# Side-chain substitutions in a nanobody against a DUF493 protein

A leucine closes the chain of the target, a DUF493 domain-containing protein from Cytophagales, and lies within the site that a nanobody is modelled to bind. The structures and binding outcomes described here are all predictions, with no affinity measurement behind them.

Target sequence: MSDNFEAFKKKLDDQHDWPTDYLFKFIVPKSRETEVCDFLPKQKIKIKESKKGNYVSVSAMIEMNSSEEVMGIYEKAHKIEGLIAL

Starting nanobody: QVQLVESGGGLVQAGGSLRLSCTASGYTGSFARMAWYRQAPGKERELVAAITKPGFTTYADSVKGRFTISRDNTKNTVSLQMDSLKPEDTAVYYCNAETEETILNGDDPFWGQGTQVTVSS

Modelled complex:
């Protein structure tokens, strides 16, 4: 997560008019891709695998109602070991 | 071809400030991650600060509170505001950029040529 939670929240609020579609994109080890489905709806997930198959890029475009909602998704995502938020 | 061009380096007195800037050309997308690294003589290159497309930042402990990284996603530009500079910040500073594809596949990132920052006491 970023070093300043309040600054990140402010940046989200400055850059978006809620509600809006928000693009989440994560790179995770292939063995952990299903853990992303615990907080992103499966029907909106798009997967791209690495050339060697060790990692996947998981993306989803989701309507978010607030910066708090977005930050909640990132908090859940960052609990996954080896995940990178893009 | 992707090219990263740094600017803003120079000589400054301890306690002073500099702003580094890096602009990418030859890439029409938005980079997933942009960063500043530095290398002092006789030392290994080290991460100074990084910022992802959503805005997540990482800082080396030695620069926290003094340096601020920012980016303009529409122009593929990353900047490093360096305040309260110390002689130990003297180094060549390198711009670094990664696409989703380079991160996903473990390919080499893109590097700039570097800009010298010298902090005198």
């Amino acid at each position: 997560m970023s070093d300043n939670f309040e600054a990140f929240k402010k940046k989200l609020d400055d850059q978006h008019d809620w509600p809006t579609d928000y693009l989440f994109k994560f790179i995770v080890p292939k063995s952990r891709e299903t853990e992303v489905c615990d907080f992103l709806p499966k029907q909106k997930i798009k997967i791209k695998e690495s050339k060697k198959g060790n990692y996947v890029s998981v993306s989803a475009m989701i309507e978010m109602n607030s910066s708090e909602e977005v930050m909640g998704i990132y908090e859940k995502a960052h609990k996954i070991e080896g995940l990178i938020a893009l | 071809q992707v090219q990263l061009v740094e600017s803003g380096g120079g000589l400054v007195q301890a306690g002073g400030s500099l702003r580094l800037s890096c602009t990418a050309s030859g890439y029409t997308g938005s980079f997933a991650r942009m960063a500043w690294y530095r290398q002092a003589p006789g030392k290994e290159r080290e991460l100074v600060a990084a910022i992802t497309k959503p805005g997540f930042t990482t800082y080396a402990d030695s620069v926290k509170g003094r340096f601020t990284i920012s980016r303009d996603n529409t122009k593929n530009t990353v900047s490093l505001q360096m305040d309260s500079l110390k002689p130990e910040d003297t180094a060549v500073y390198y711009c670094n950029a990664e696409t989703e594809e380079t991160i996903l596949n473990g390919d080499d990132p893109f590097w700039g040529q570097g800009t010298q920052v010298t902090v005198s006491s």

Residues are numbered sequentially along each chain, without an antibody numbering scheme. Each design alters the nanobody and is compared with the current lead, initially the starting sequence.

## Phe56Lys

Phe56, in CDR2, packs against the target's Met1, Ser2, Phe8, Tyr74, His78 and Ala85. Lysine here is a predicted regression from the current lead and is not kept. It touches only Phe8, and its charged tip probably suits this largely aromatic patch poorly.

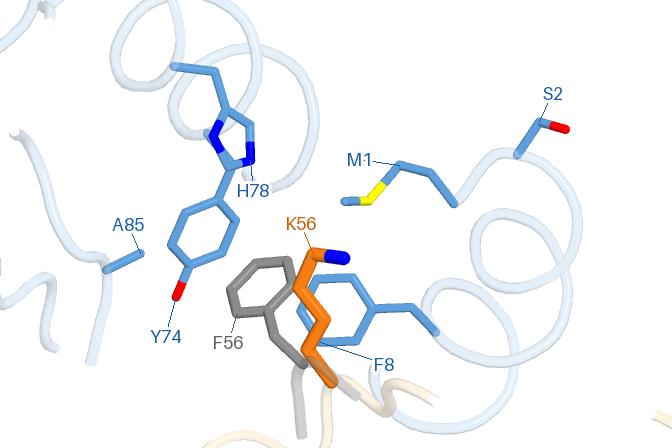
Phe56Lys is shown with the old side chain in gray, the new in orange, and target residues including Phe8, Tyr74 and His78 in blue. Here and below, any dashes link polar atoms that lie close in one sampled model; the text goes by what most predictions agree on, which may be fewer bonds.

## Phe56Leu

Leucine next replaces the same ring on the same patch. The substitution strengthens predicted binding and becomes the current lead. Leu56 retains the target's Ser2, Phe8, Tyr74 and Ala85, while the binder's Thr52 gains contact with Leu86. A smaller hydrophobic group may let the loop settle more comfortably.

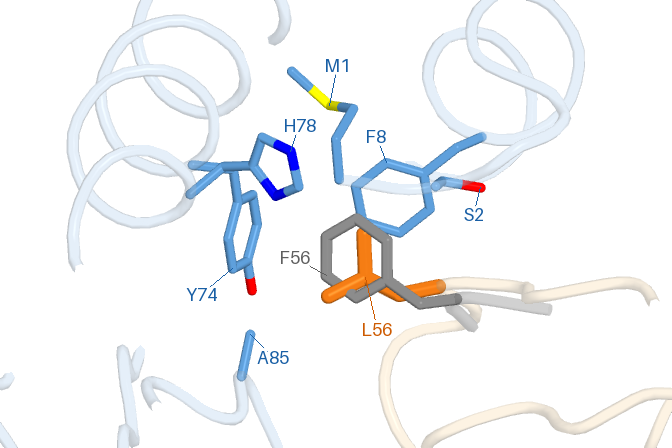
Phe56Leu is shown beside the target's Phe8, Tyr74 and Ala85.

## Thr52Asp

Thr52, in CDR2, now rests on the target's terminal Leu86. With aspartate, the binder is expected to hold the target about as firmly, so the lead stands. Asp52 packs on Ala85 and hydrogen-bonds to its backbone. The pose shifts, bringing the binder's Arg33 onto Ile84 but taking its Glu100 hydrogen bond away from Ser57; gains and losses may cancel.

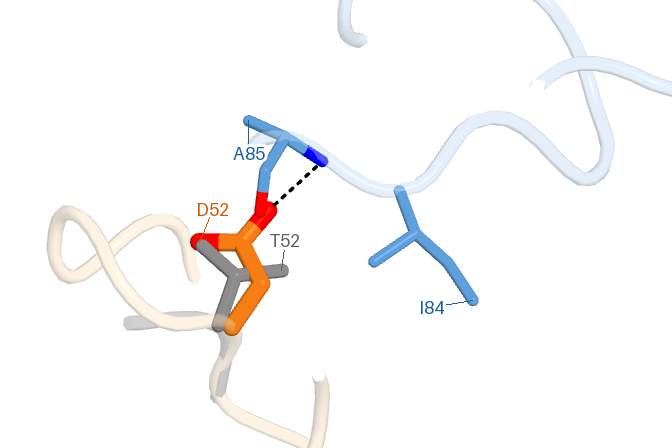
Thr52Asp is shown near the target's Ile84 and Ala85, with the old binder laid onto the new pose.

## Thr52Asp and Gly106Glu

The same substitution of the Leu86-contacting threonine is paired with one at CDR3 Gly106, which has no steady target contact. Modelling indicates a stronger interface, and both are carried forward. The pose shifts as before. Glu106 hydrogen-bonds to the target's Ser50 and Asn54 and to the backbone of Lys52, Gly53 and Asn54, and also packs on Tyr55. Since Thr52Asp alone was neutral, the gain probably comes from this carboxylate gathering the loop's hydrogen-bond donors.

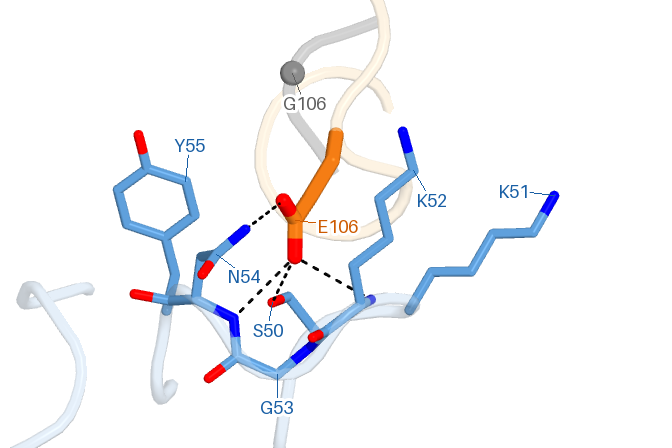
Gly106Glu is shown against the target segment from Ser50 to Tyr55.

## Ile103Gln

Ile103, in CDR3, packs on the target's strand residues Ile27 and Tyr55. Predicted affinity with glutamine stands below that of the current lead, so isoleucine stays. Gln103 keeps Ile27 but trades Tyr55 for Ile84, and its polar amide likely covers this hydrophobic surface less well.

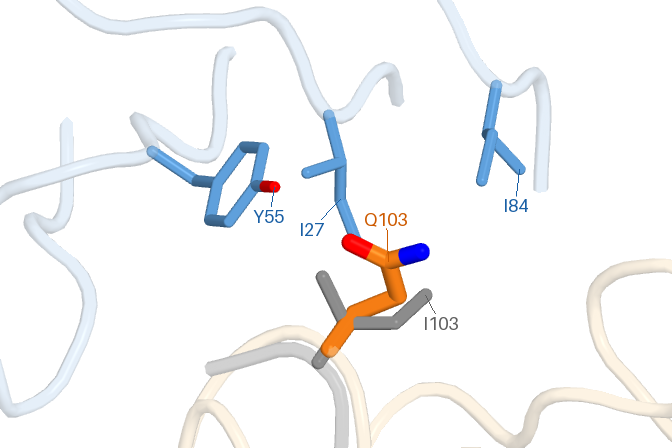
Ile103Gln is shown with the target's Ile27, Tyr55 and Ile84.

## Arg33Ala and Ile103His

Arg33, in CDR1, lies against the target's Ile84, and Ile103 against Ile27 and Tyr55. For this pair, computed binding is sharply down, and neither is kept. Ala33 scarcely reaches the target, His103 moves to Lys25 and Leu86, and the shifted pose costs the binder's Glu100 its salt bridge with Lys25. The loss cannot be assigned to either substitution alone.

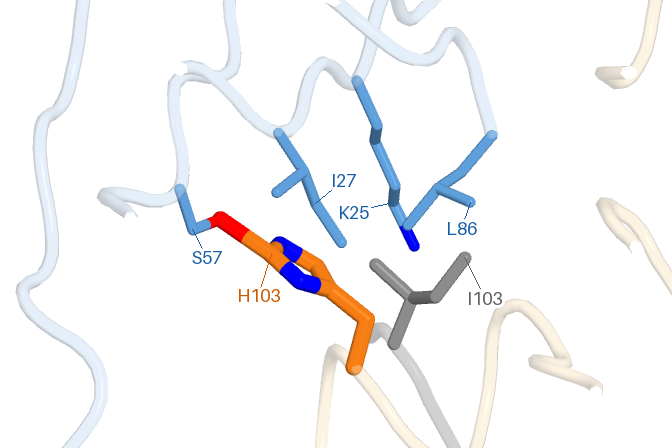
Ile103His is shown near the target's Lys25, Ile27 and Leu86, with the old binder laid onto the new pose.

## Pro54Val

Pro54, in CDR2, touches the target's Tyr74, Ala85 and Leu86. Valine is a predicted improvement and joins the current lead. It gives up Leu86 but adds the helical Phe5 and Phe8, while the backbone of the binder's Gly55 gains a hydrogen bond to Ser2. Removing proline's ring may free the loop to seat a branched hydrophobic group among the aromatics.

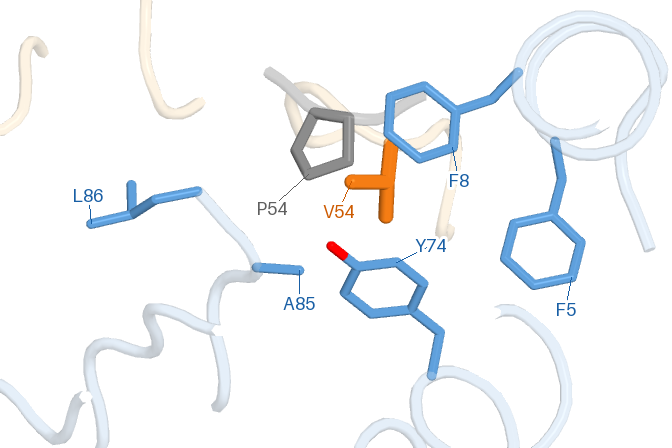
Pro54Val is shown among the target's Phe5, Phe8, Tyr74, Ala85 and Leu86.

## Ala32Phe and Asp52His

Ala32, in CDR1, only grazes the target's last three residues, while Asp52 packs on Ala85 and bonds to its backbone. Together the substitutions greatly weaken predicted binding and are discarded. Phe32 reaches Ile27 and Leu86, and His52 keeps the backbone bond, but the binder's Ile51 and Val54 lose the target's Asn4 and Phe5, respectively. Added bulk, lost charge or both could be responsible.

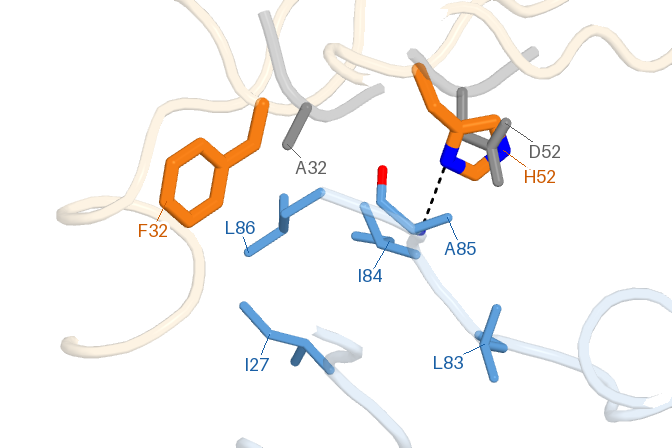
Ala32Phe and Asp52His are shown near the target's Ile27 and Leu83 to Leu86.

## Asp52Asn

This design exchanges the carboxylate beside the target's Ala85 for an amide of similar size. The binder is predicted to hold far less firmly, and aspartate stays. Asn52 makes the same contacts, yet the binder's Val54 loses Phe5 and Ala85, and its Ile51 loses Asn4. The charge may help position CDR2 in this pose, although uncharged threonine served equally well in an earlier lead.

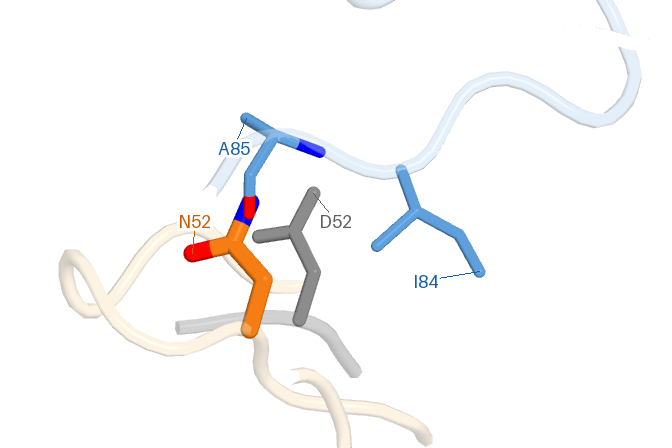
Asp52Asn is shown beside the target's Ile84 and Ala85.

## Ile103Leu

The isoleucine on the target's Ile27 and Tyr55 becomes its isomer. The modelled interface weakens, and the lead is unchanged. Like glutamine, leucine exchanges Tyr55 for Ile84, and the binder's neighboring Leu104 loses Ser50 and Ser57. Hydrophobicity alone therefore seems insufficient; isoleucine's branching near the backbone probably matters.

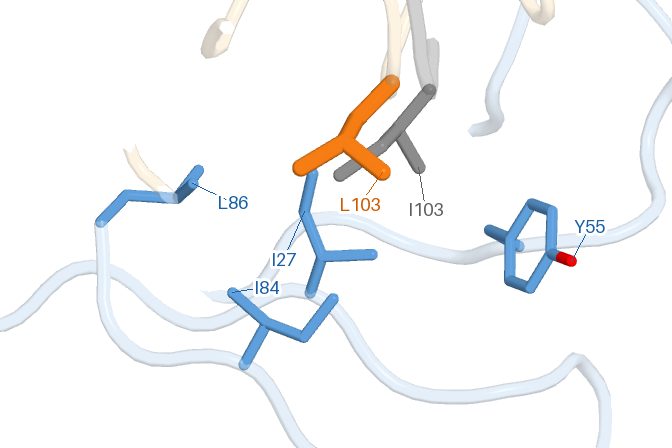
Ile103Leu is shown with the target's Ile27, Tyr55, Ile84 and Leu86.

## Leu104Ile

Leu104, in CDR3, packs on the target's Ile27, Ser50 and Ser57 and shares a backbone hydrogen bond with Lys51. Expected affinity with isoleucine is about level with the current lead, which retains leucine. Only the backbone bond persists, suggesting that side-chain packing here contributes little.

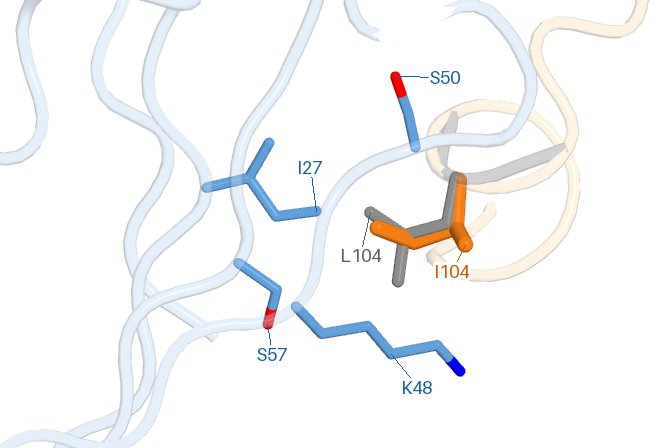
Leu104Ile is shown near the target's Ile27, Lys48, Ser50 and Ser57.

## Asp52Arg

Arginine reverses the charge of the aspartate lying against the target's Ala85. Predicted binding is far down, and the design is set aside. The backbone bond survives, but the pose shifts, and the binder's Arg33 and Lys53 leave Ile84 and Leu86. A new salt bridge from its Lys64 to the target's Asp3 does not compensate. A long cation probably fits poorly beside the target's C-terminus.

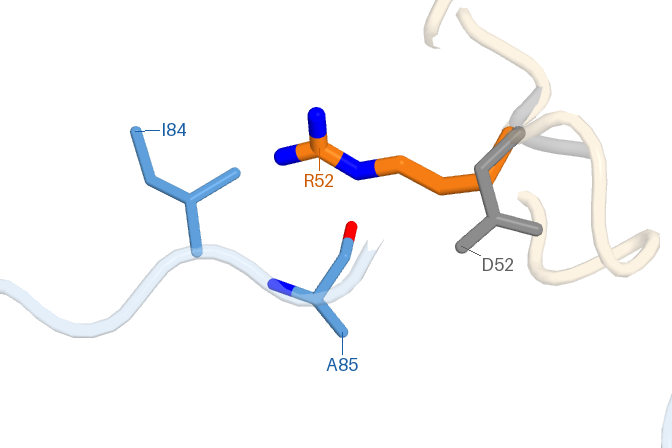
Asp52Arg is shown near the target's Ile84 and Ala85, with the old binder laid onto the new pose.

## Glu106Gly

Glu106, bonded along the target's Ser50 to Asn54 loop, returns to glycine. This is a large predicted regression, so glutamate remains. Gly106 offers only a backbone hydrogen bond to the target's Lys52, supporting the inference that the glutamate side chain anchors CDR3.

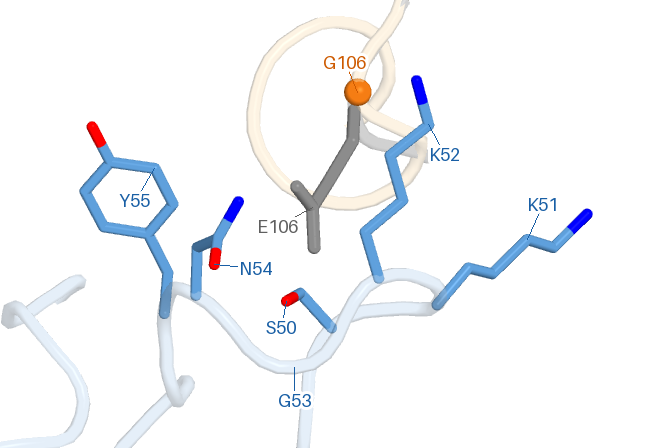
Glu106Gly is shown against the target segment from Ser50 to Tyr55.

## Arg33Tyr

Arg33 packs against the target's Ile84. Tyrosine leaves predicted binding essentially as it is and is not adopted. Tyr33 makes the same contact, which suggests that a sizeable side chain suffices without a positive charge.

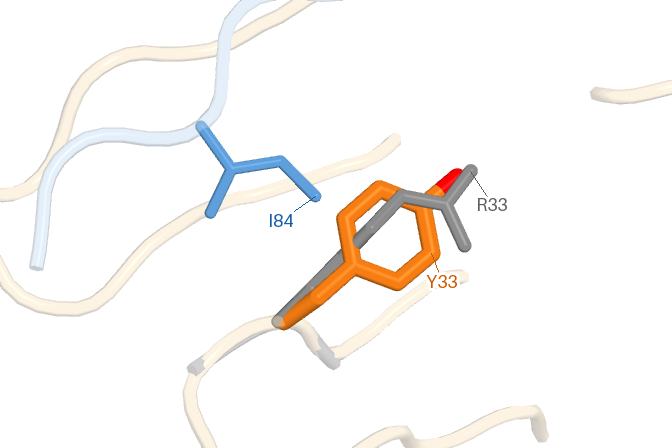
Arg33Tyr is shown beside the target's Ile84.

## Thr102Leu

Thr102, in CDR3, has no steady contact with the target. With leucine, the binder is predicted to hold more firmly, and this design becomes the current lead. Leu102 has no steady contact either, so the contacts do not explain the gain.

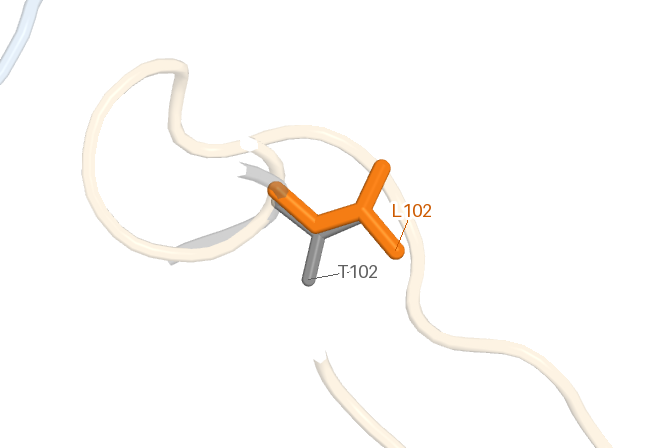
Thr102Leu is shown with no target residue close enough to be drawn.

## Gly55Arg and Leu56Val

In CDR2, Gly55 hydrogen-bonds through its backbone to the target's Ser2, and Leu56 now packs on Phe5 and His78. Modelling indicates a much weaker interface, and both substitutions are dropped. Arg55 packs on Asn4 but approaches the like-charged Lys11, Val56 keeps only His78, and the binder's Val54 loses Phe5. Repulsion and reduced packing are both plausible causes, which this design cannot separate.

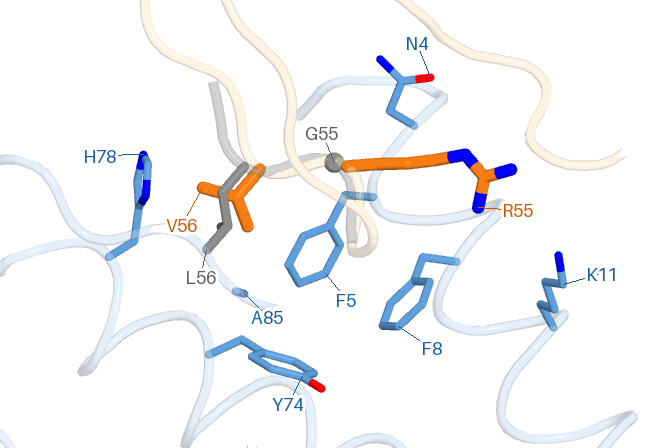
Gly55Arg and Leu56Val are shown near the target's Asn4, Phe5, Lys11 and His78.

## What the target wants from a binder

The best design carries Thr52Asp, Pro54Val, Phe56Leu, Thr102Leu and Gly106Glu, and is predicted to bind far better than the start, with a confidently modelled interface.

Final nanobody: QVQLVESGGGLVQAGGSLRLSCTASGYTGSFARMAWYRQAPGKERELVAAIDKVGLTTYADSVKGRFTISRDNTKNTVSLQMDSLKPEDTAVYYCNAETEELILNEDDPFWGQGTQVTVSS

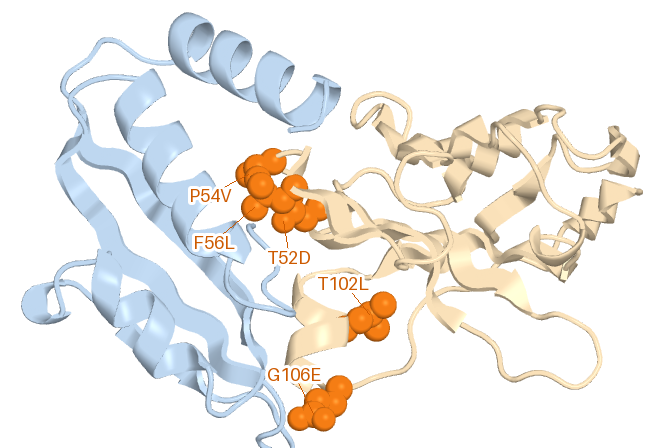
The final complex is shown with the target in pale blue, the binder in pale orange, and side chains that differ from the start as orange spheres.

In CDR2, the predictions favor medium-sized hydrophobic side chains, Val54 and Leu56, against the target's Phe5, Phe8, Tyr74 and His78, with Asp52 at the backbone of Ala85. In CDR3, they favor Glu106 at the target's Ser50 to Asn54 loop and Ile103 on Ile27 and Tyr55. Leu102 is preferred for no evident reason, and the binder's Glu100 retains a salt bridge with Lys25, though it was never varied. Binder position 33 tolerates tyrosine, and position 104 isoleucine.

The predictions disfavor lysine at binder position 56, asparagine or arginine at 52, glutamine or leucine at 103, and glycine at 106. They also weigh against Arg33Ala with Ile103His, Ala32Phe with Asp52His, and Gly55Arg with Leu56Val, though only as pairs.